# Nanobody swaps against a Chitinophaga TfoX N-terminal domain-containing protein

The target, a TfoX N-terminal domain-containing protein from Chitinophaga (possibly one domain of it): MNKDALAQIQQLKSDVNGVHRFVDGENKYGLLIIARGELLFFQENDKALICDVSARYALINPATIKKWDNGDKISDAEREEIVQKIILYYKKAYRDDLKIFKE

The starting nanobody, numbered sequentially along the chain: QVQLVESGGGLVQAGGSLRLSCAASGFTFGSLIVYWYRQAPGKEREWVAAIRTSFGITRYADSVKGRFTISRDNAKNTVYLQMNSLKPEDTAVYYCNVEEILVTGLVRQYWGQGTQVTVSA

In silico complex, binder last:
């Protein structure tokens, strides 16, 4: 992820108007379709990532979920949890059911 | 830096087939849509096919539907155009065009040098 992408993530972390925000217990989430429907910003607490979606076809590609913005790698088990959280909050934000893309 | 290299062009008789390749390297992070365009002598460049590489979603111009297939191999960063049932009117220089949509929403486009396809009667 280049410097421009990291800078955009920092701006989105502070965005109170555009990013859809949710609270579940002590966890805070943020979610926003960006890049003309081709990418998704997702935030869990102080960590965020960008992954590939298609807003037109309601698809998410889990293979593009590799690292948090702080550089922490995402395990397969953690990726599955993140995808389910994204699907949940995507439905709340956009009233659409993301489908998981499998090659 | 981004580099695109087309290959696979040549001379073929009508009814024949060719497979074009577009090998890509040096891309920054973002969304990639790859297009094939073609330009015949004296004509404007026209769109042929498109693929959203992350999902394999394809679209085709009406003039090539059923005859051409766009595909990708993401491990090789390569997009292909399989051209079957070729006609003399398919004669053109074929160009690979990569559209990169950045996280900021900015759009960058990259063009290859083109590969000649000639279909004889």
């Amino acid at each position: 992820m280049n410097k421009d992408a990291l800078a955009q993530i920092q701006q989105l972390k502070s965005d109170v108007n555009g990013v859809h925000r949710f609270v579940d217990g002590e966890n805070k989430y943020g979610l926003l379709i960006i890049a003309r429907g081709e990418l998704l910003f997702f935030q869990e607490n102080d960590k965020a990532l960008i992954c590939d979606v298609s807003a037109r076809y309601a698809l998410i590609n889990p293979a593009t979920i590799k690292k948090w913005d702080n550089g922490d790698k995402i395990s397969d088990a953690e990726r599955e949890e993140i995808v389910q959280k994204i699907i949940l909050y995507y439905k709340k934000a956009y009233r659409d059911d993301l489908k998981i893309f499998k090659e | 830096q981004v580099q695109l290299v087309e290959s696979g062009g040549g001379l073929v008789q009508a009814g024949g087939s060719l497979r074009l390749s577009c090998a890509a390297s040096g891309f920054t992070f973002g969304s990639l849509i790859v297009y094939w365009y073609r330009q015949a002598p004296g004509k404007e460049r026209e769109w042929v096919a498109a693929i959203r590489t992350s999902f394999g979603i394809t679209r085709y111009a009406d003039s090539v539907k059923g005859r051409f297939t766009i595909s990708r191999d993401n491990a090789k960063n390569t997009v292909y155009l399989q051209m079957n049932s070729l006609k003399p009117e398919d004669t053109a220089v074929y160009y690979c065009n990569v559209e990169e949509i950045l996280v900021t929403g900015l759009v960058r486009q990259y063009w290859g040098q083109g590969t000649q396809v000639t279909v004889s009667a």

Every structure and binding outcome here was predicted by computation, and none was measured.

## The acidic patch and the hydrophobic patch

The first step, R52K/V103I, ranked lower than the starting design, which remained the reference. In the binder's CDR2, R52 had formed salt bridges with target E38 and D52 and a hydrogen bond to the E38 backbone. Lysine kept only the bridge to E38, probably because its amine cannot span as many partners as arginine's guanidinium. In CDR3, I103 kept valine's contacts and added target I34.

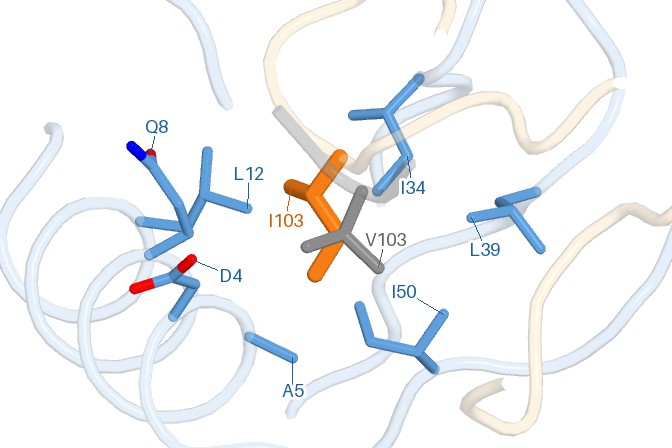
V103I beside target A5, Q8, I34 and I50, with the old side chain in gray, the new one in orange and target residues in blue. Each close-up shows one of several predicted models, with close polar atoms joined by dashes; the text goes by what most predictions agree on, which may be fewer bonds.

With G30S/V103P, predicted binding was stronger, and this became the reference. Position 30 in CDR1 had no consistent contact before or after. Valine had rested against target A5, Q8 and I50, while proline lay against A5, L39 and I50, and binder I101 left target A35. Proline may have suited this mostly hydrophobic patch while stiffening the loop, though neither swap was tested alone.

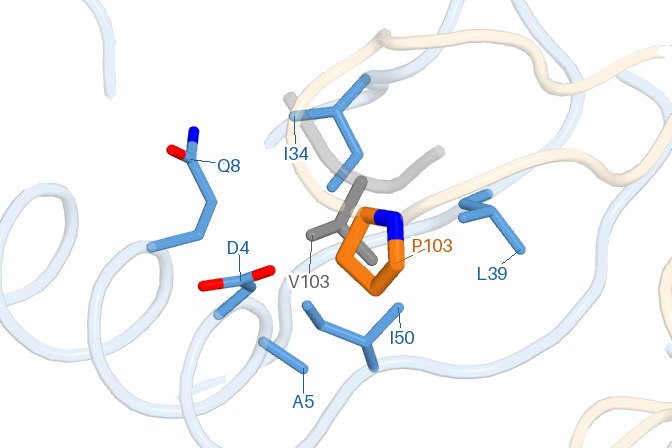
V103P among target A5, Q8, L39 and I50.

## CDR2 along the target's strands

F55Q/I101Q was expected to be a much weaker binder and was dropped. Binder F55 had covered target D52, V53, S54, L59, I60, N61 and F101, while I101 in CDR3 had leaned on target E38. The variant could not be placed reliably on the target. Losing a broad aromatic contact is a plausible cause, but either glutamine could have contributed.

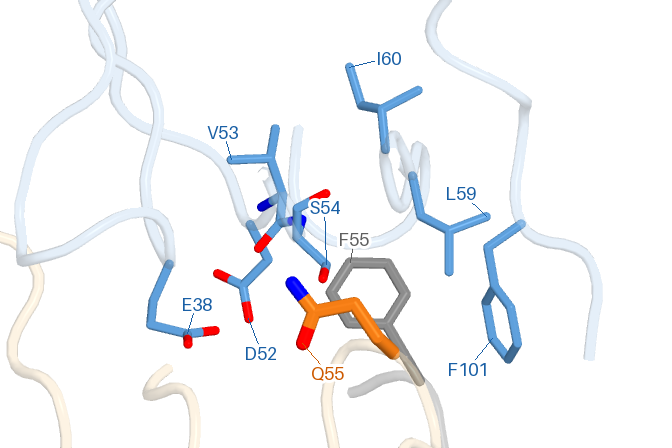
F55Q laid onto the earlier design's pose, near target D52, V53, L59, I60 and F101.

Next came S54Y/P103F, which ranked far lower than the reference. Binder S54 had hydrogen-bonded to target D52 and, through its backbone, to N61, while P103 had occupied the hydrophobic patch. Again no trustworthy binding arrangement emerged. Both swaps put large rings where compact residues had sat close to the target, so crowding is a reasonable guess.

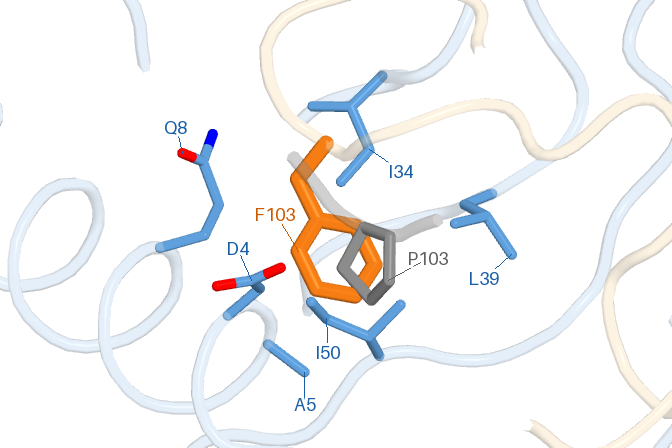
P103F with target A5, Q8, I34, L39 and I50.

## Around target R36 and E38

I33F/T53V was predicted to stabilize the complex and was carried forward as the new reference. In CDR1, I33 had made no lasting contact, whereas F33 lay against target E38. Binder position 53 had no regular partner with either side chain. CDR3 also engaged further: I101 regained target A35, the G105 backbone hydrogen-bonded to target R36, and V107 settled against that arginine. The pair may therefore have helped partly by repositioning the loops.

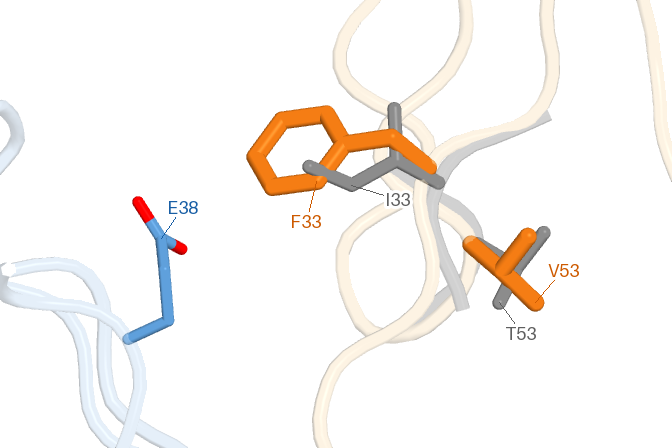
I33F/T53V shown with target E38.

Predicted binding was weaker for S31L/V107Y, so it was set aside. Binder S31 had touched target L39, a contact leucine failed to hold, while Y107 met target R36 as valine had. That hints at a poor fit for leucine at 31, without clearing the tyrosine.

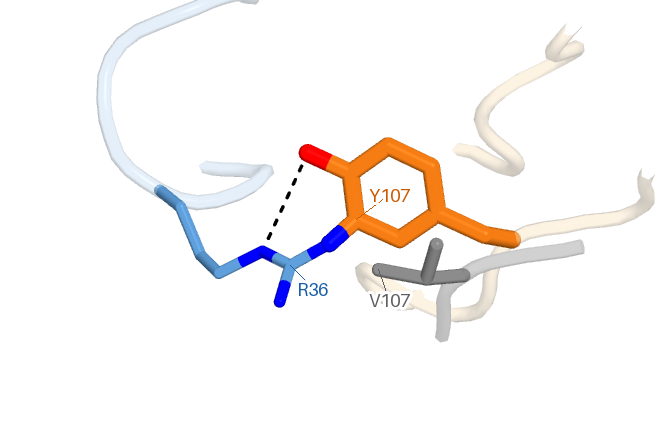
V107Y next to target R36.

T58A/E99Q ranked about level with the reference and was not kept. Neither binder position engaged the target consistently, before or after, which fits the neutral result. Elsewhere, binder R108 gained a salt bridge to target D4, and the backbone of binder T28 lost its hydrogen bond to target N2.

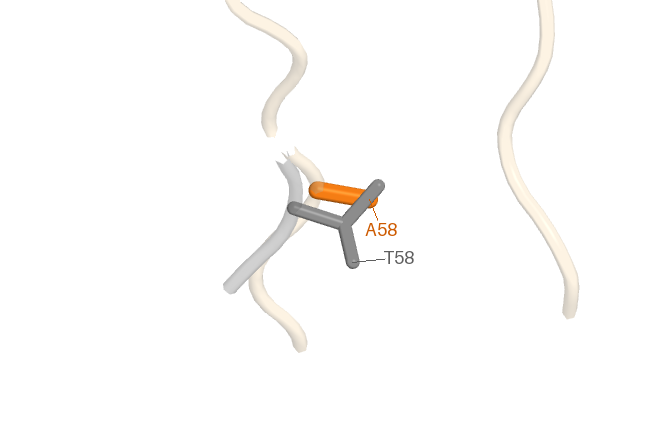
T58A, with no target residue close enough to draw.

S30G/I101F left predicted binding essentially unchanged, and the reference stayed. Binder position 30 still had no regular partner. At 101, phenylalanine kept isoleucine's contacts with target A35 and R36 and also reached E38. The site appeared to have room for a larger hydrophobic group, with no evident reward.

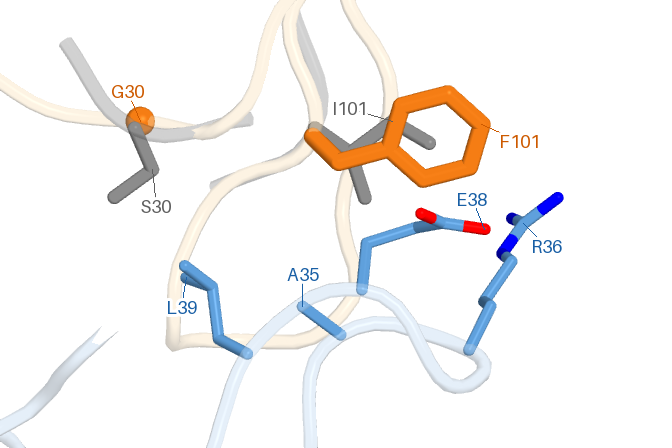
S30G/I101F with target A35, R36, E38 and L39.

## CDR1 and CDR3 near the N-terminal helix

F33Y/L102W was predicted to destabilize the complex and was discarded. Y33 stayed against target E38 and added a hydrogen bond to it. L102 had only grazed target D4, A35 and L39, whereas W102 pressed against D4. Meanwhile, binder I101 traded target A35 for E38, binder S54 lost a hydrogen bond to target N61, and T28 lost its bond to target N2. The local gains may have come at the cost of fit elsewhere.

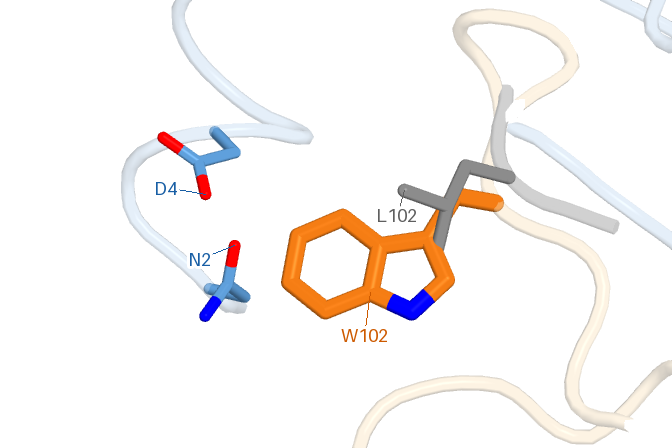
L102W beside target N2 and D4.

The step with P103L/G105V ranked lower, leaving the reference in place. Leucine kept target Q8 and I50 and reached A5 and I34, but gave up L39. V105 lost glycine's backbone hydrogen bond to target R36. Binder I101 and T104 picked up contacts, while T28, S31 and R52 lost theirs with target N2, L39 and V53, respectively. Proline and glycine both have unusual backbone preferences, so replacing them may have reshaped CDR3.

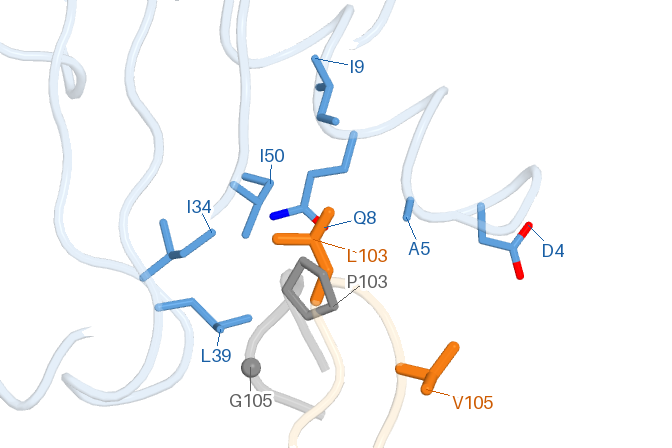
P103L/G105V near target A5, Q8, I34, L39 and I50.

## The charges at target E38 and D52

For S31N/I101K, predicted binding was far weaker, and neither swap was kept. N31 stayed on target L39 and hydrogen-bonded to E38. K101 left target A35 and R36 to form a salt bridge with E38, and binder R108 gained one with target D4. However, binder R52 lost its bridges to both E38 and D52, and T28 let go of target N2. The newcomers may have competed with R52 for the acidic patch, so that adding a salt bridge disrupted a better network.

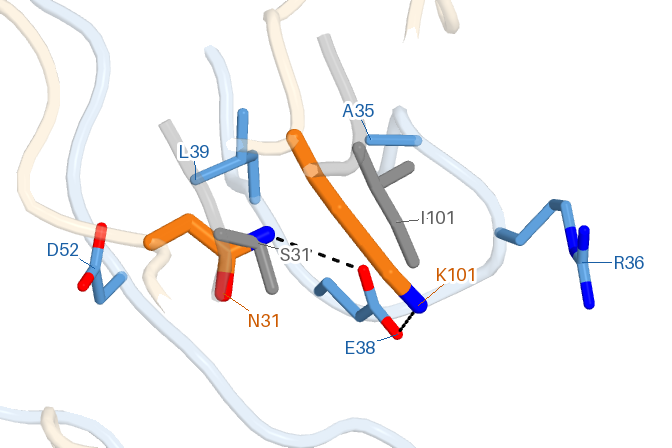
S31N/I101K among target A35, R36, E38, L39 and D52.

F33T/T104S was expected to bind about as well as the reference and did not replace it. T33 only brushed target E38, where the ring had lain. T104 had skimmed target Q8, but S104 hydrogen-bonded to D4. Binder E99 paired with target R36 while coming close to the like-charged E38, which binder I101 now touched. R52 lost its bridge to E38, and T28 and S31 lost their contacts. Gains and losses apparently cancelled.

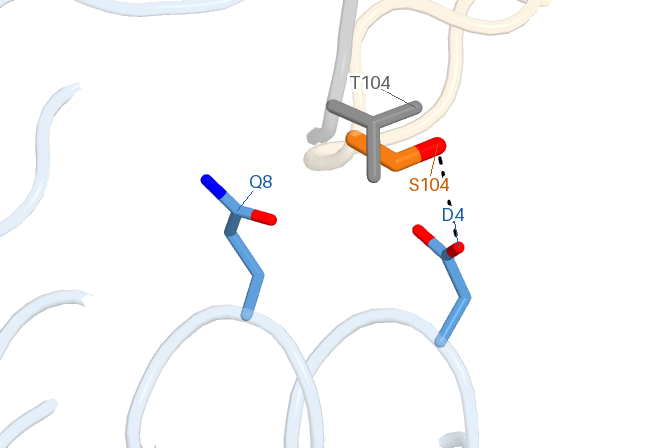
T104S beside target D4 and Q8.

S30T/R52K was predicted to destabilize the complex greatly and was dropped. T30 made only glancing contact with target D52, where serine had no steady partner. K52 kept the salt bridge to target E38 and the hydrogen bond to the target V53 backbone. It lost the D52 bridge, the packing against E38 and the bond to E38's backbone, and binder T28 again released target N2. Both steps containing R52K lost the D52 bridge and ranked lower, suggesting that positive charge alone was not enough here.

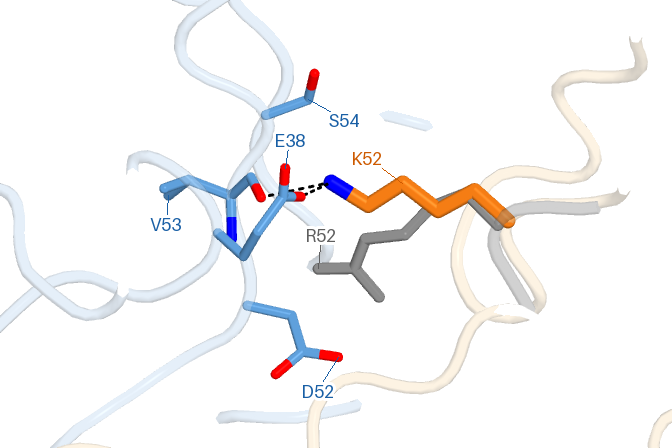
R52K with target E38, D52, V53 and S54.

## The strand surface and its neighbors

F33K/F55L was expected to be a weaker binder, so the reference held. K33 replaced the ring's packing against target E38 with a salt bridge. L55 still reached target V53, S54, N61 and F101, but no longer D52, L59 or I60. Binder I57 picked up target L59, I101 shifted from target A35 to E38, and the T28 and S31 contacts disappeared. Together with the earlier glutamine variant, this suggests that the surface favored a broad ring at 55, although both tests included a second swap.

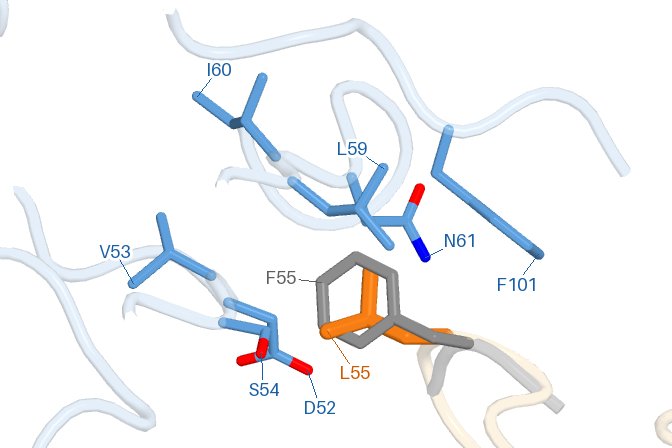
F55L against target D52, V53, S54, L59, I60, N61 and F101.

F33I/I101V ranked lower and was not carried forward. I33 left target E38 and scarcely reached R36, while V101 held A35 but lost R36. Binder E99 gained a salt bridge to that arginine, but T28, S31 and R52 lost their respective contacts with target N2, L39 and V53. Shrinking both side chains may have loosened the packing, though the neutral F33T step showed that a ring at 33 was not always needed.

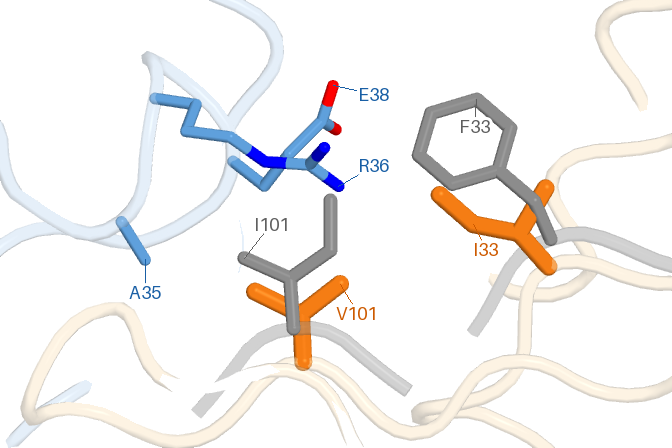
F33I/I101V near target A35, R36 and E38.

With S31Y/L102K, predicted binding was weaker, and the reference stood. Y31 lost serine's contact with target L39, as leucine had earlier. K102 exchanged faint contacts with target D4, A35 and L39 for a salt bridge to D4. Bulk at 31 may have cost more than that bridge returned.

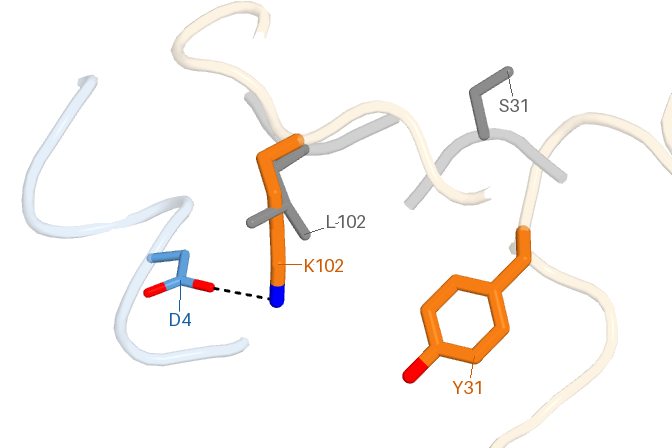
S31Y/L102K near target D4, with the old binder laid onto the new pose.

## The whole interface

The best design carried G30S/I33F/T53V/V103P. It ranked higher than the start, and its interface was predicted with moderate confidence.

Final sequence: QVQLVESGGGLVQAGGSLRLSCAASGFTFSSLFVYWYRQAPGKEREWVAAIRVSFGITRYADSVKGRFTISRDNAKNTVYLQMNSLKPEDTAVYYCNVEEILPTGLVRQYWGQGTQVTVSA

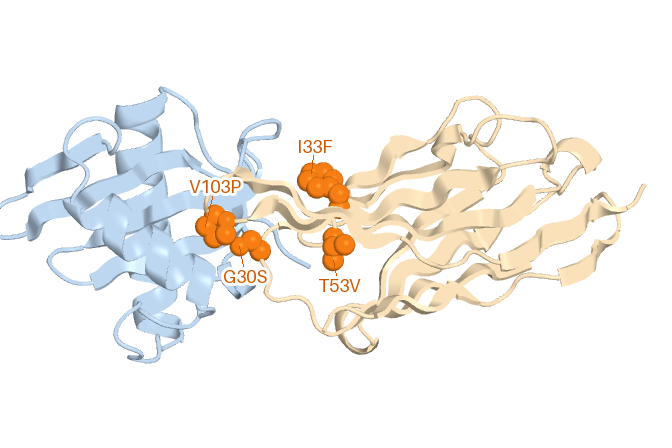
The final complex, with the target in pale blue, the binder in pale orange and side chains that differ from the start as orange spheres.

Because swaps always came in pairs, preferences at single positions are inferences. The predictions favored an interface built on CDR2: arginine at 52 bridging target E38 and D52, a small hydrogen-bonding serine at 54, and phenylalanine at 55 spread across the target's strands. Binder I57 on target Y57 and the salt bridge from framework R72 to target E103 were never varied.

Around that core, they favored serine at 31 against target L39, phenylalanine at 33 against E38, and a sizeable hydrophobic residue, isoleucine or phenylalanine, at 101 against A35 and R36. The rest of CDR3 did best with a compact proline at 103 on target Q8, L39 and I50, and with G105 and V107 meeting target R36.

The predictions went against designs with larger residues at binder positions 31, 54 or 103, polar or charged residues at 101, or replacements for R52 or F55. New salt bridges and hydrogen bonds to target E38 or D4 brought no predicted gain when existing contacts were lost along the way.